Biochemist: The target is a YCII-related domain-containing protein.

Target sequence: MPRFMGFVRMEEGIGTPPQALFDAMDAHIGERAAKGVFLDGGGLYGTEDAVNFVVRQGEVSRVDGPYAEAKEVVGGWAIMQYDTLEEAVADQREFAELHAKYWPEATVVATLRQISTGPEAPGD

Starting minibinder: MSEEEEKRRLKRELLARLRERAYERLEEAGEGDAIGEFYGLVMQLARIRYRKYSIEELKRMIAEVQ

Predicted structure:
Amino acid sequence: MPRFMGFVRMEEGIGTPPQALFDAMDAHIGERAAKGVFLDGGGLYGTEDAVNFVVRQGEVSRVDGPYAEAKEVVGGWAIMQYDTLEEAVADQREFAELHAKYWPEATVVATLRQISTGPEAPGD
Amino acid sequence: MSEEEEKRRLKRELLARLRERAYERLEEAGEGDAIGEFYGLVMQLARIRYRKYSIEELKRMIAEVQ
């Protein structure tokens, strides 16, 4: 079954999501988990403790957070499975609509990307 | 009370305590961490809601909620 990664991206200083959105998402994610659609997910803390290793021309250097002002960050992530891309897109739209309804003052990007399956193992 | 009724009761209690704790953690979260706490706590509750546990596991988890 095809798997997809969803991301929720926003500016780091956007504020705390409201309790009404928490309640709506709790119901939405729980329903998806019961159907076997939601496989895993989580949140990411702010970039103050973020670590980046930059590889350039064979050299490794370290660049730490916090990230530059106004830079978008990933606040949340999920791994989901659907029979089709169309189903995945519909579900991600519904997820985005919860944000529009319960957190209308926020600018949030709900991204959907399909997870690669890797090369097919040699058959006989 | 049947074993299944007891499990449902304990799970409701566990989730109620975790939800209350989640709101407290969201209030306590530093600027920049509140977003991650939000999505992480929602996902934690969802995982617990739909995983199966024994009565013993549920009682232990309830006792461990801070």

Structural biologist: All structures here, and all gains, losses and ties, are computed rather than measured.

Biochemist: The first candidate is R19N/V42M/Y50W. In the starting binder, our reference, R19 forms salt bridges with target D23 and D26, V42 touches F22 and M25, and Y50 touches A33. Is it predicted to bind more strongly?

Structural biologist: No, about as well, so the reference stays. M42 additionally reaches target D26 and I29, W50 keeps A33, and N19 loses the salt bridges. The substitutions may offset one another or each matter little.

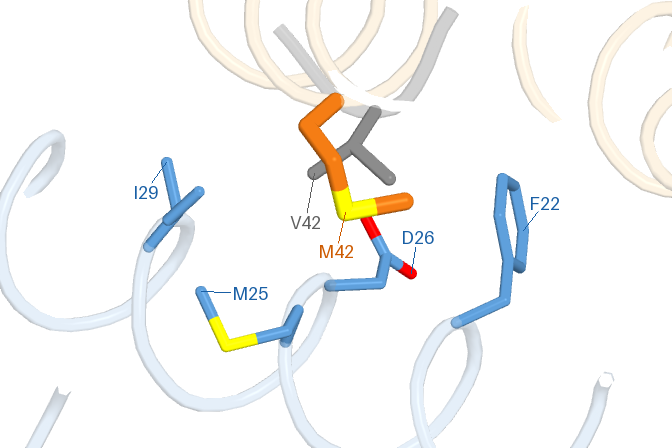
V42M beside target F22, M25, D26 and I29, with the old side chain gray, the new orange and target residues blue. In every panel, a dashed line is a polar contact in that particular model; the text follows the consensus of the predictions, so the two can differ.

Biochemist: Binder Y39, in helix 2, lies against target V8, M10, M25, G75 and G76 and hydrogen-bonds to H99. Is Y39E enhancing, neutral or detrimental?

Structural biologist: Severely detrimental, by prediction. No reliable bound arrangement emerges. Glutamate probably fails because it removes the ring and brings a charge into a largely nonpolar pocket.

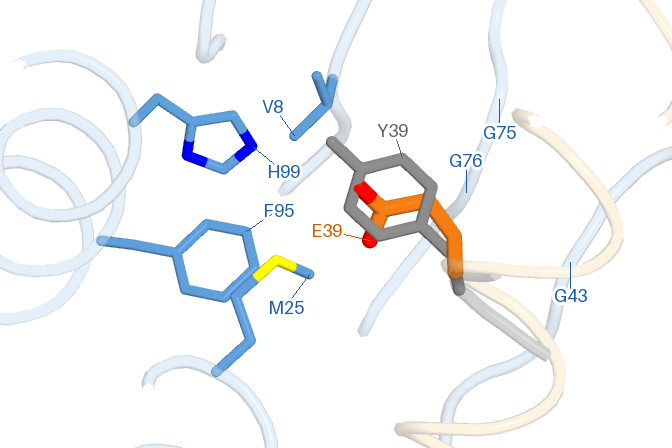
Y39E among target V8, M25, G75, G76 and H99.

Biochemist: Binder L41 rests on F22, in a target helix. Does L41F strengthen binding?

Structural biologist: No, predicted binding stays about the same. Phenylalanine meets the same target residue, so its extra bulk seems to add nothing.

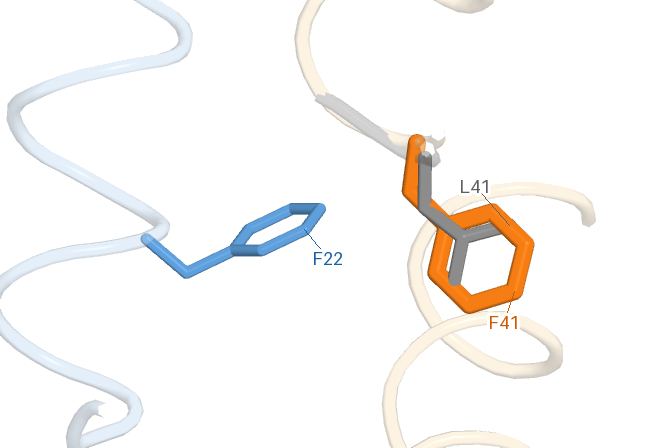
L41F beside target F22.

Biochemist: Would ordering R19N alone, replacing the helix 1 partner of target D23 and D26, give me a better binder?

Structural biologist: No, expect an equivalent one. Asparagine only grazes target F22, which suggests those salt bridges contribute little net stability, as is common near solvent.

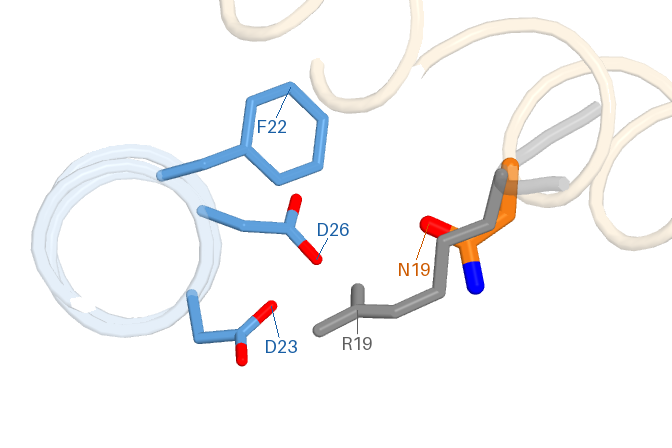
R19N with target F22, D23 and D26.

Biochemist: In helix 2, binder F38 nestles among target P17, L21, F22 and M25, A46 touches I29, and R49 pairs with D26. Is F38K/A46I/R49L a stronger binder?

Structural biologist: No, it is predicted to be far weaker, with no dependable placement on the target. I suspect lysine in a hydrophobic site, though the other substitutions could contribute.

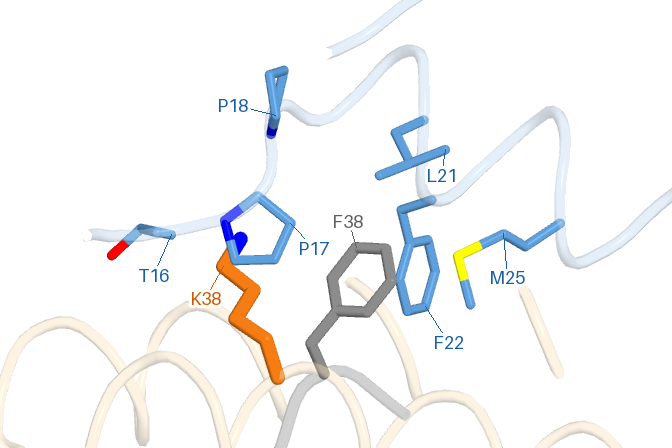
F38K with target P17, L21, F22 and M25.

Biochemist: How would you classify R19L/D33H/F38H? Besides the salt-bridging arginine and that phenylalanine, it changes binder loop residue D33, which touches target Y45 and hydrogen-bonds to the G46 backbone.

Structural biologist: Neutral in the predictions. L19 meets target F22, and H33 keeps Y45 without the hydrogen bond. H38 retains the phenylalanine's partners, suggesting that another flat ring can serve there.

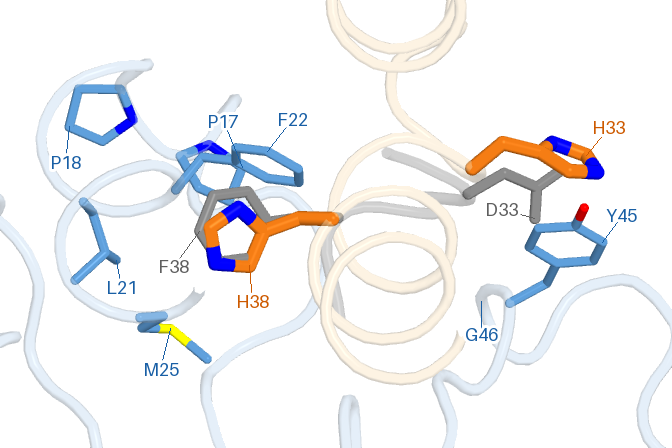
F38H and D33H with target P17, L21, F22, M25, Y45 and G46.

Biochemist: Does F38K/L41E/Y50E strengthen binding? It puts charges where the binder touches the patch around target F22 and, farther along, A33.

Structural biologist: No, modelled binding gets weaker. K38 keeps target P17 and F22 but loses L21 and M25, and both glutamates make only glancing contact. Lost nonpolar packing is a likely cause, though I can't apportion it.

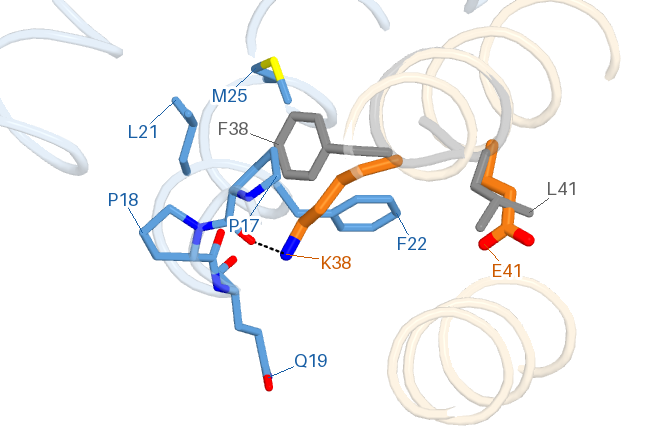
F38K and L41E near target P17, L21, F22 and M25.

Biochemist: Binder L26 touches target F22, A34 touches T16, and G36 skims G43, L44, Y45 and G75. Would L26V/A34M/G36Q be a better binder to order?

Structural biologist: No, expect a worse one. V26 loses contact, M34 keeps target T16, and Q36 presses on L44 and Y45. Binder G32 and D33 lose their hydrogen bonds to target G46, perhaps because glutamine props the loop away.

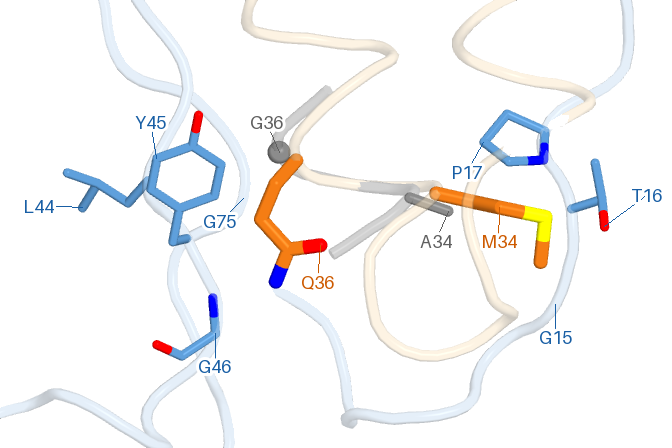
G36Q and A34M with target T16, L44, Y45 and G46.

Biochemist: Binder R25 brushes target Y45, Y39 hydrogen-bonds to H99 in its pocket, and L41 touches F22. Is R25F/Y39F/L41I stronger?

Structural biologist: No, it is predicted to bind about as well. F25 has no lasting contact, I41 keeps target F22, and F39 sits against V8, G76 and F95. The ring at 39 apparently matters more than its hydroxyl.

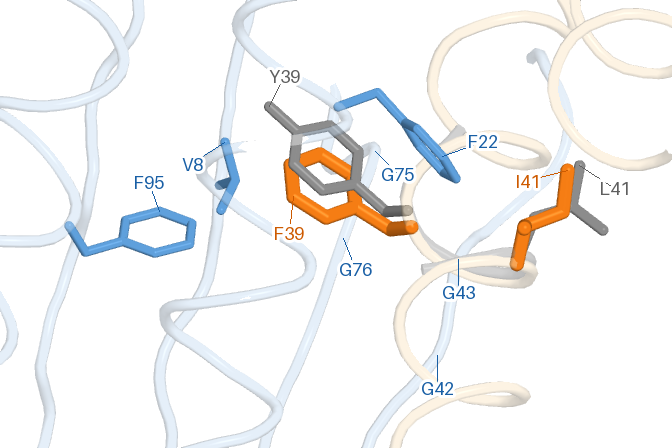
Y39F and L41I with target V8, F22, G76 and F95.

Biochemist: R19F/R25F/F38M replaces the binder's arginines near target D23, D26 and Y45, plus its ring against L21 and M25. Enhancing, neutral or detrimental?

Structural biologist: Strongly detrimental, as computed, with no trustworthy complex to inspect. Flexible methionine may replace the ring poorly, but its effect isn't separated from that of the new phenylalanines.

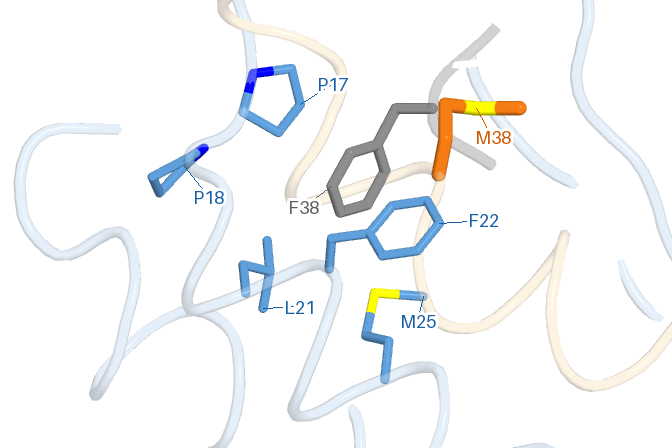
F38M overlaid on the reference's pose, with target P17, L21, F22 and M25.

Biochemist: Does L41P, putting proline at that helix 2 contact with target F22, strengthen binding?

Structural biologist: No, predicted binding hardly changes. Proline still touches target F22, and new contacts appear, including hydrogen bonds from binder R25 to target Y45 and between the backbones of binder G36 and target L44. These might offset the strain proline usually causes in a helix.

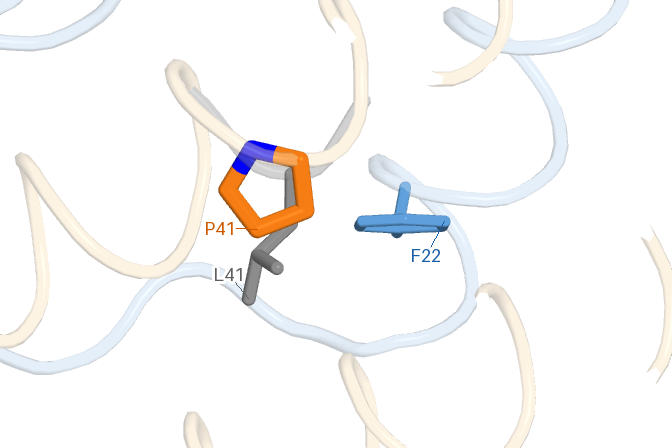
L41P beside target F22.

Biochemist: Would ordering L41V, shortening the same leucine against target F22, get me a better binder?

Structural biologist: No, an equivalent one by prediction. Valine keeps that contact too, so this position seems indifferent to the shape of a nonpolar side chain.

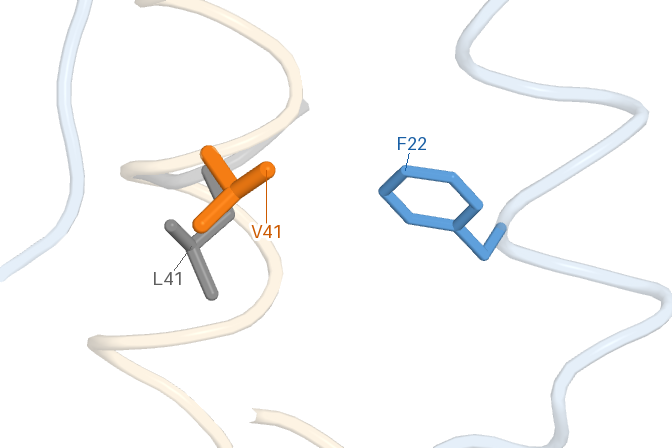
L41V beside target F22.

Biochemist: Binder G36 lies close to the target stretch from G43 to Y45. Is G36N alone a stronger binder?

Structural biologist: No, it is predicted to be weaker. Asparagine touches target Y45, while the binder loop loses its hold on Y45 and G46. That echoes the glutamine candidate and suggests glycine's small size lets the loop approach.

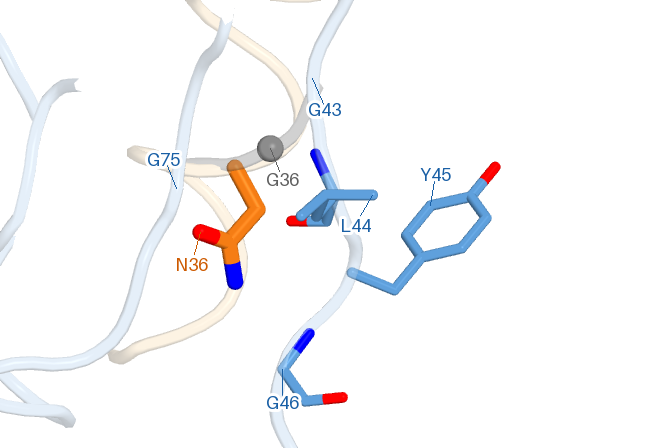
G36N with target G43, L44, Y45 and G46.

Biochemist: Binder R8 has no stable target contact. Y23, also in helix 1, touches target Q19 and F22 and hydrogen-bonds to D23, while V42 touches F22 and M25. How do you classify R8A/Y23K/V42I?

Structural biologist: Enhancing, by prediction, so this becomes the reference. A8 makes no steady contact, K23 keeps target Q19, and I42 adds I29. Isoleucine may fill the hydrophobic surface better, but methionine also reached I29 in a candidate that gained nothing, and no substitution here is isolated.

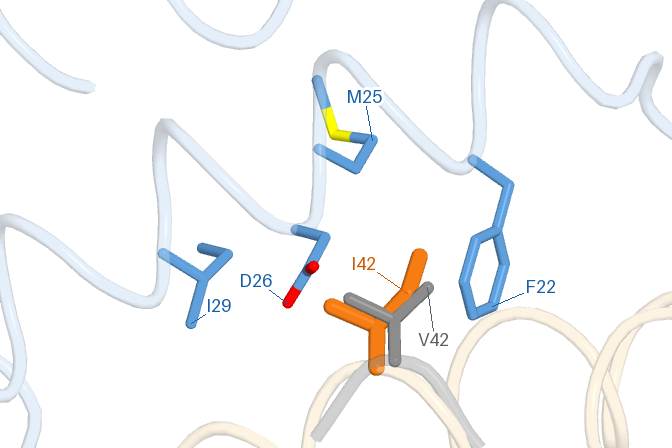
V42I with target F22, M25, D26 and I29.

Biochemist: The binder's new K23 leans on target Q19. Does K23S strengthen binding?

Structural biologist: No, computed binding stays level, and lysine remains. Serine hydrogen-bonds to target Q19 instead, so a long side chain seems optional.

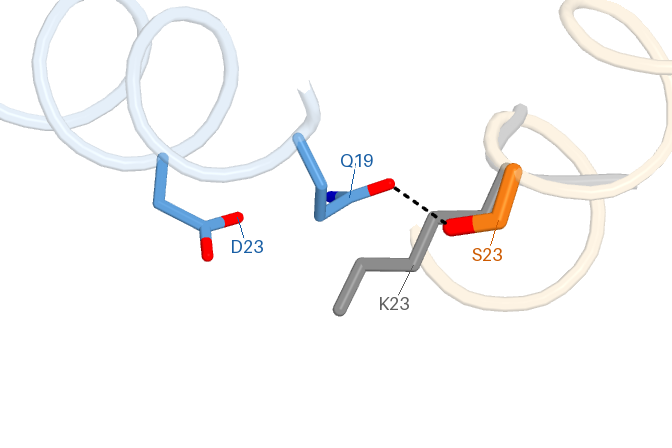
K23S with target Q19 and D23.

Biochemist: Would F38R alone give me a better binder? It replaces the ring among target P17, L21, F22 and M25.

Structural biologist: No, expect a much worse one. Arginine keeps target P17 and F22 and hydrogen-bonds to Q19, but abandons L21 and M25, as lysine did. Helix 1 also loses contacts. A polar bond apparently cannot repay the lost packing.

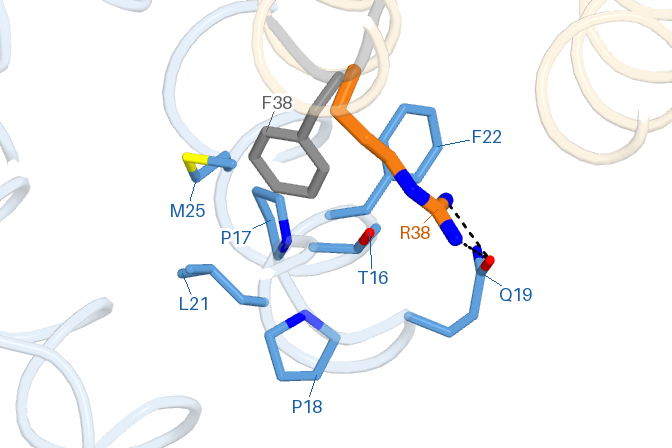
F38R with target P17, Q19, L21, F22 and M25.

Biochemist: Early in helix 2, binder I35 touches target M10, I14, P17, G75 and W103. Is I35K stronger?

Structural biologist: No, its predicted binding is similar. Lysine lies along target M10, V73 and G75 and hydrogen-bonds to the E12 backbone. Its carbon chain probably supplies packing while its charged tip finds a partner.

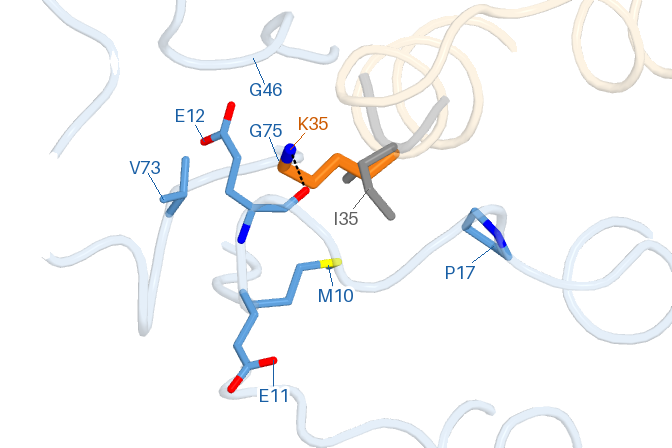
I35K with target M10, E12, V73 and G75.

Biochemist: I35W/M43R/L45F changes that isoleucine, binder M43 against the target's F38, G41 and G42, and binder L45 against target F22. Enhancing, neutral or detrimental?

Structural biologist: Heavily detrimental in the predictions. W35 reaches target H99 and V108, and F45 adds D26. R43 takes over the bonds to target D40 and G41 that binder R47 loses. Competing arginines or crowding might be responsible, but the contacts don't explain so large a drop.

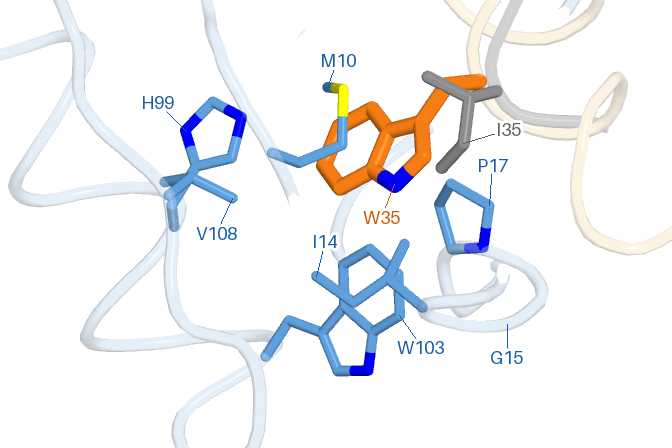
I35W among target M10, I14, P17, H99, W103 and V108.

Biochemist: Binder Y50, late in helix 2, touches target A33. Does Y50R strengthen binding?

Structural biologist: Yes, predicted binding strengthens, making this the reference. Arginine hydrogen-bonds to the backbone of target F38 and rests on L39, while binder M43 regains target I29. Its reach and hydrogen-bond donors probably help secure this end of the helix.

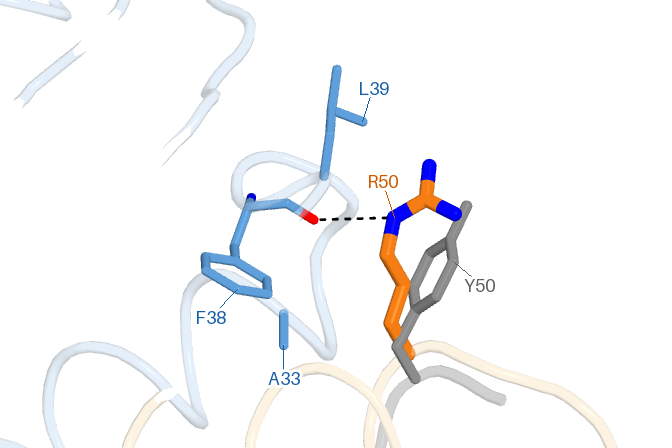
Y50R with target A33, F38 and L39.

Biochemist: Which design is best overall?

Structural biologist: The one carrying R8A/Y23K/V42I/Y50R, predicted to be far better than the start. In its confidently modelled interface, K23 also forms a salt bridge with target D23.

Final sequence: MSEEEEKARLKRELLARLRERAKERLEEAGEGDAIGEFYGLIMQLARIRRRKYSIEELKRMIAEVQ

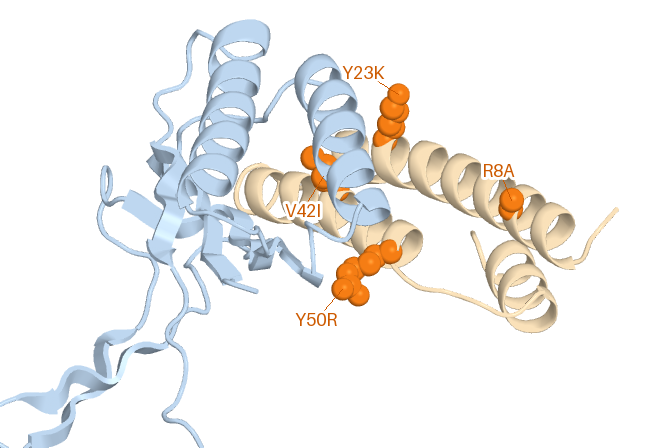
The final complex, with the target pale blue, the binder pale orange and side chains that differ from the start as orange spheres.

Biochemist: What does this target want from a binder?

Structural biologist: The predictions favor a hydrophobic face on helix 2, built around rings at 38 and 39. Binder F38 fits against target P17, L21 and F22, and Y39 covers the strand residues V8, M10, G75 and G76. Histidine at 38 and phenylalanine at 39 are tolerated in combinations, whereas every candidate with lysine, arginine or glutamate at these positions fares worse.

They also favor glycine at 36, apparently so the binder loop can hydrogen-bond to target G46. Farther along, the best design has nonpolar I42, M43 and L45, followed by R47 pairing with target D40 and R50 bonding to the target backbone. Binder positions 19, 23 and 41 are more forgiving, and 35 accepts lysine.

The changes to avoid, on these predictions, are removing either ring, enlarging residue 36, and combining bulky aromatics at 35 and 45 with arginine at 43.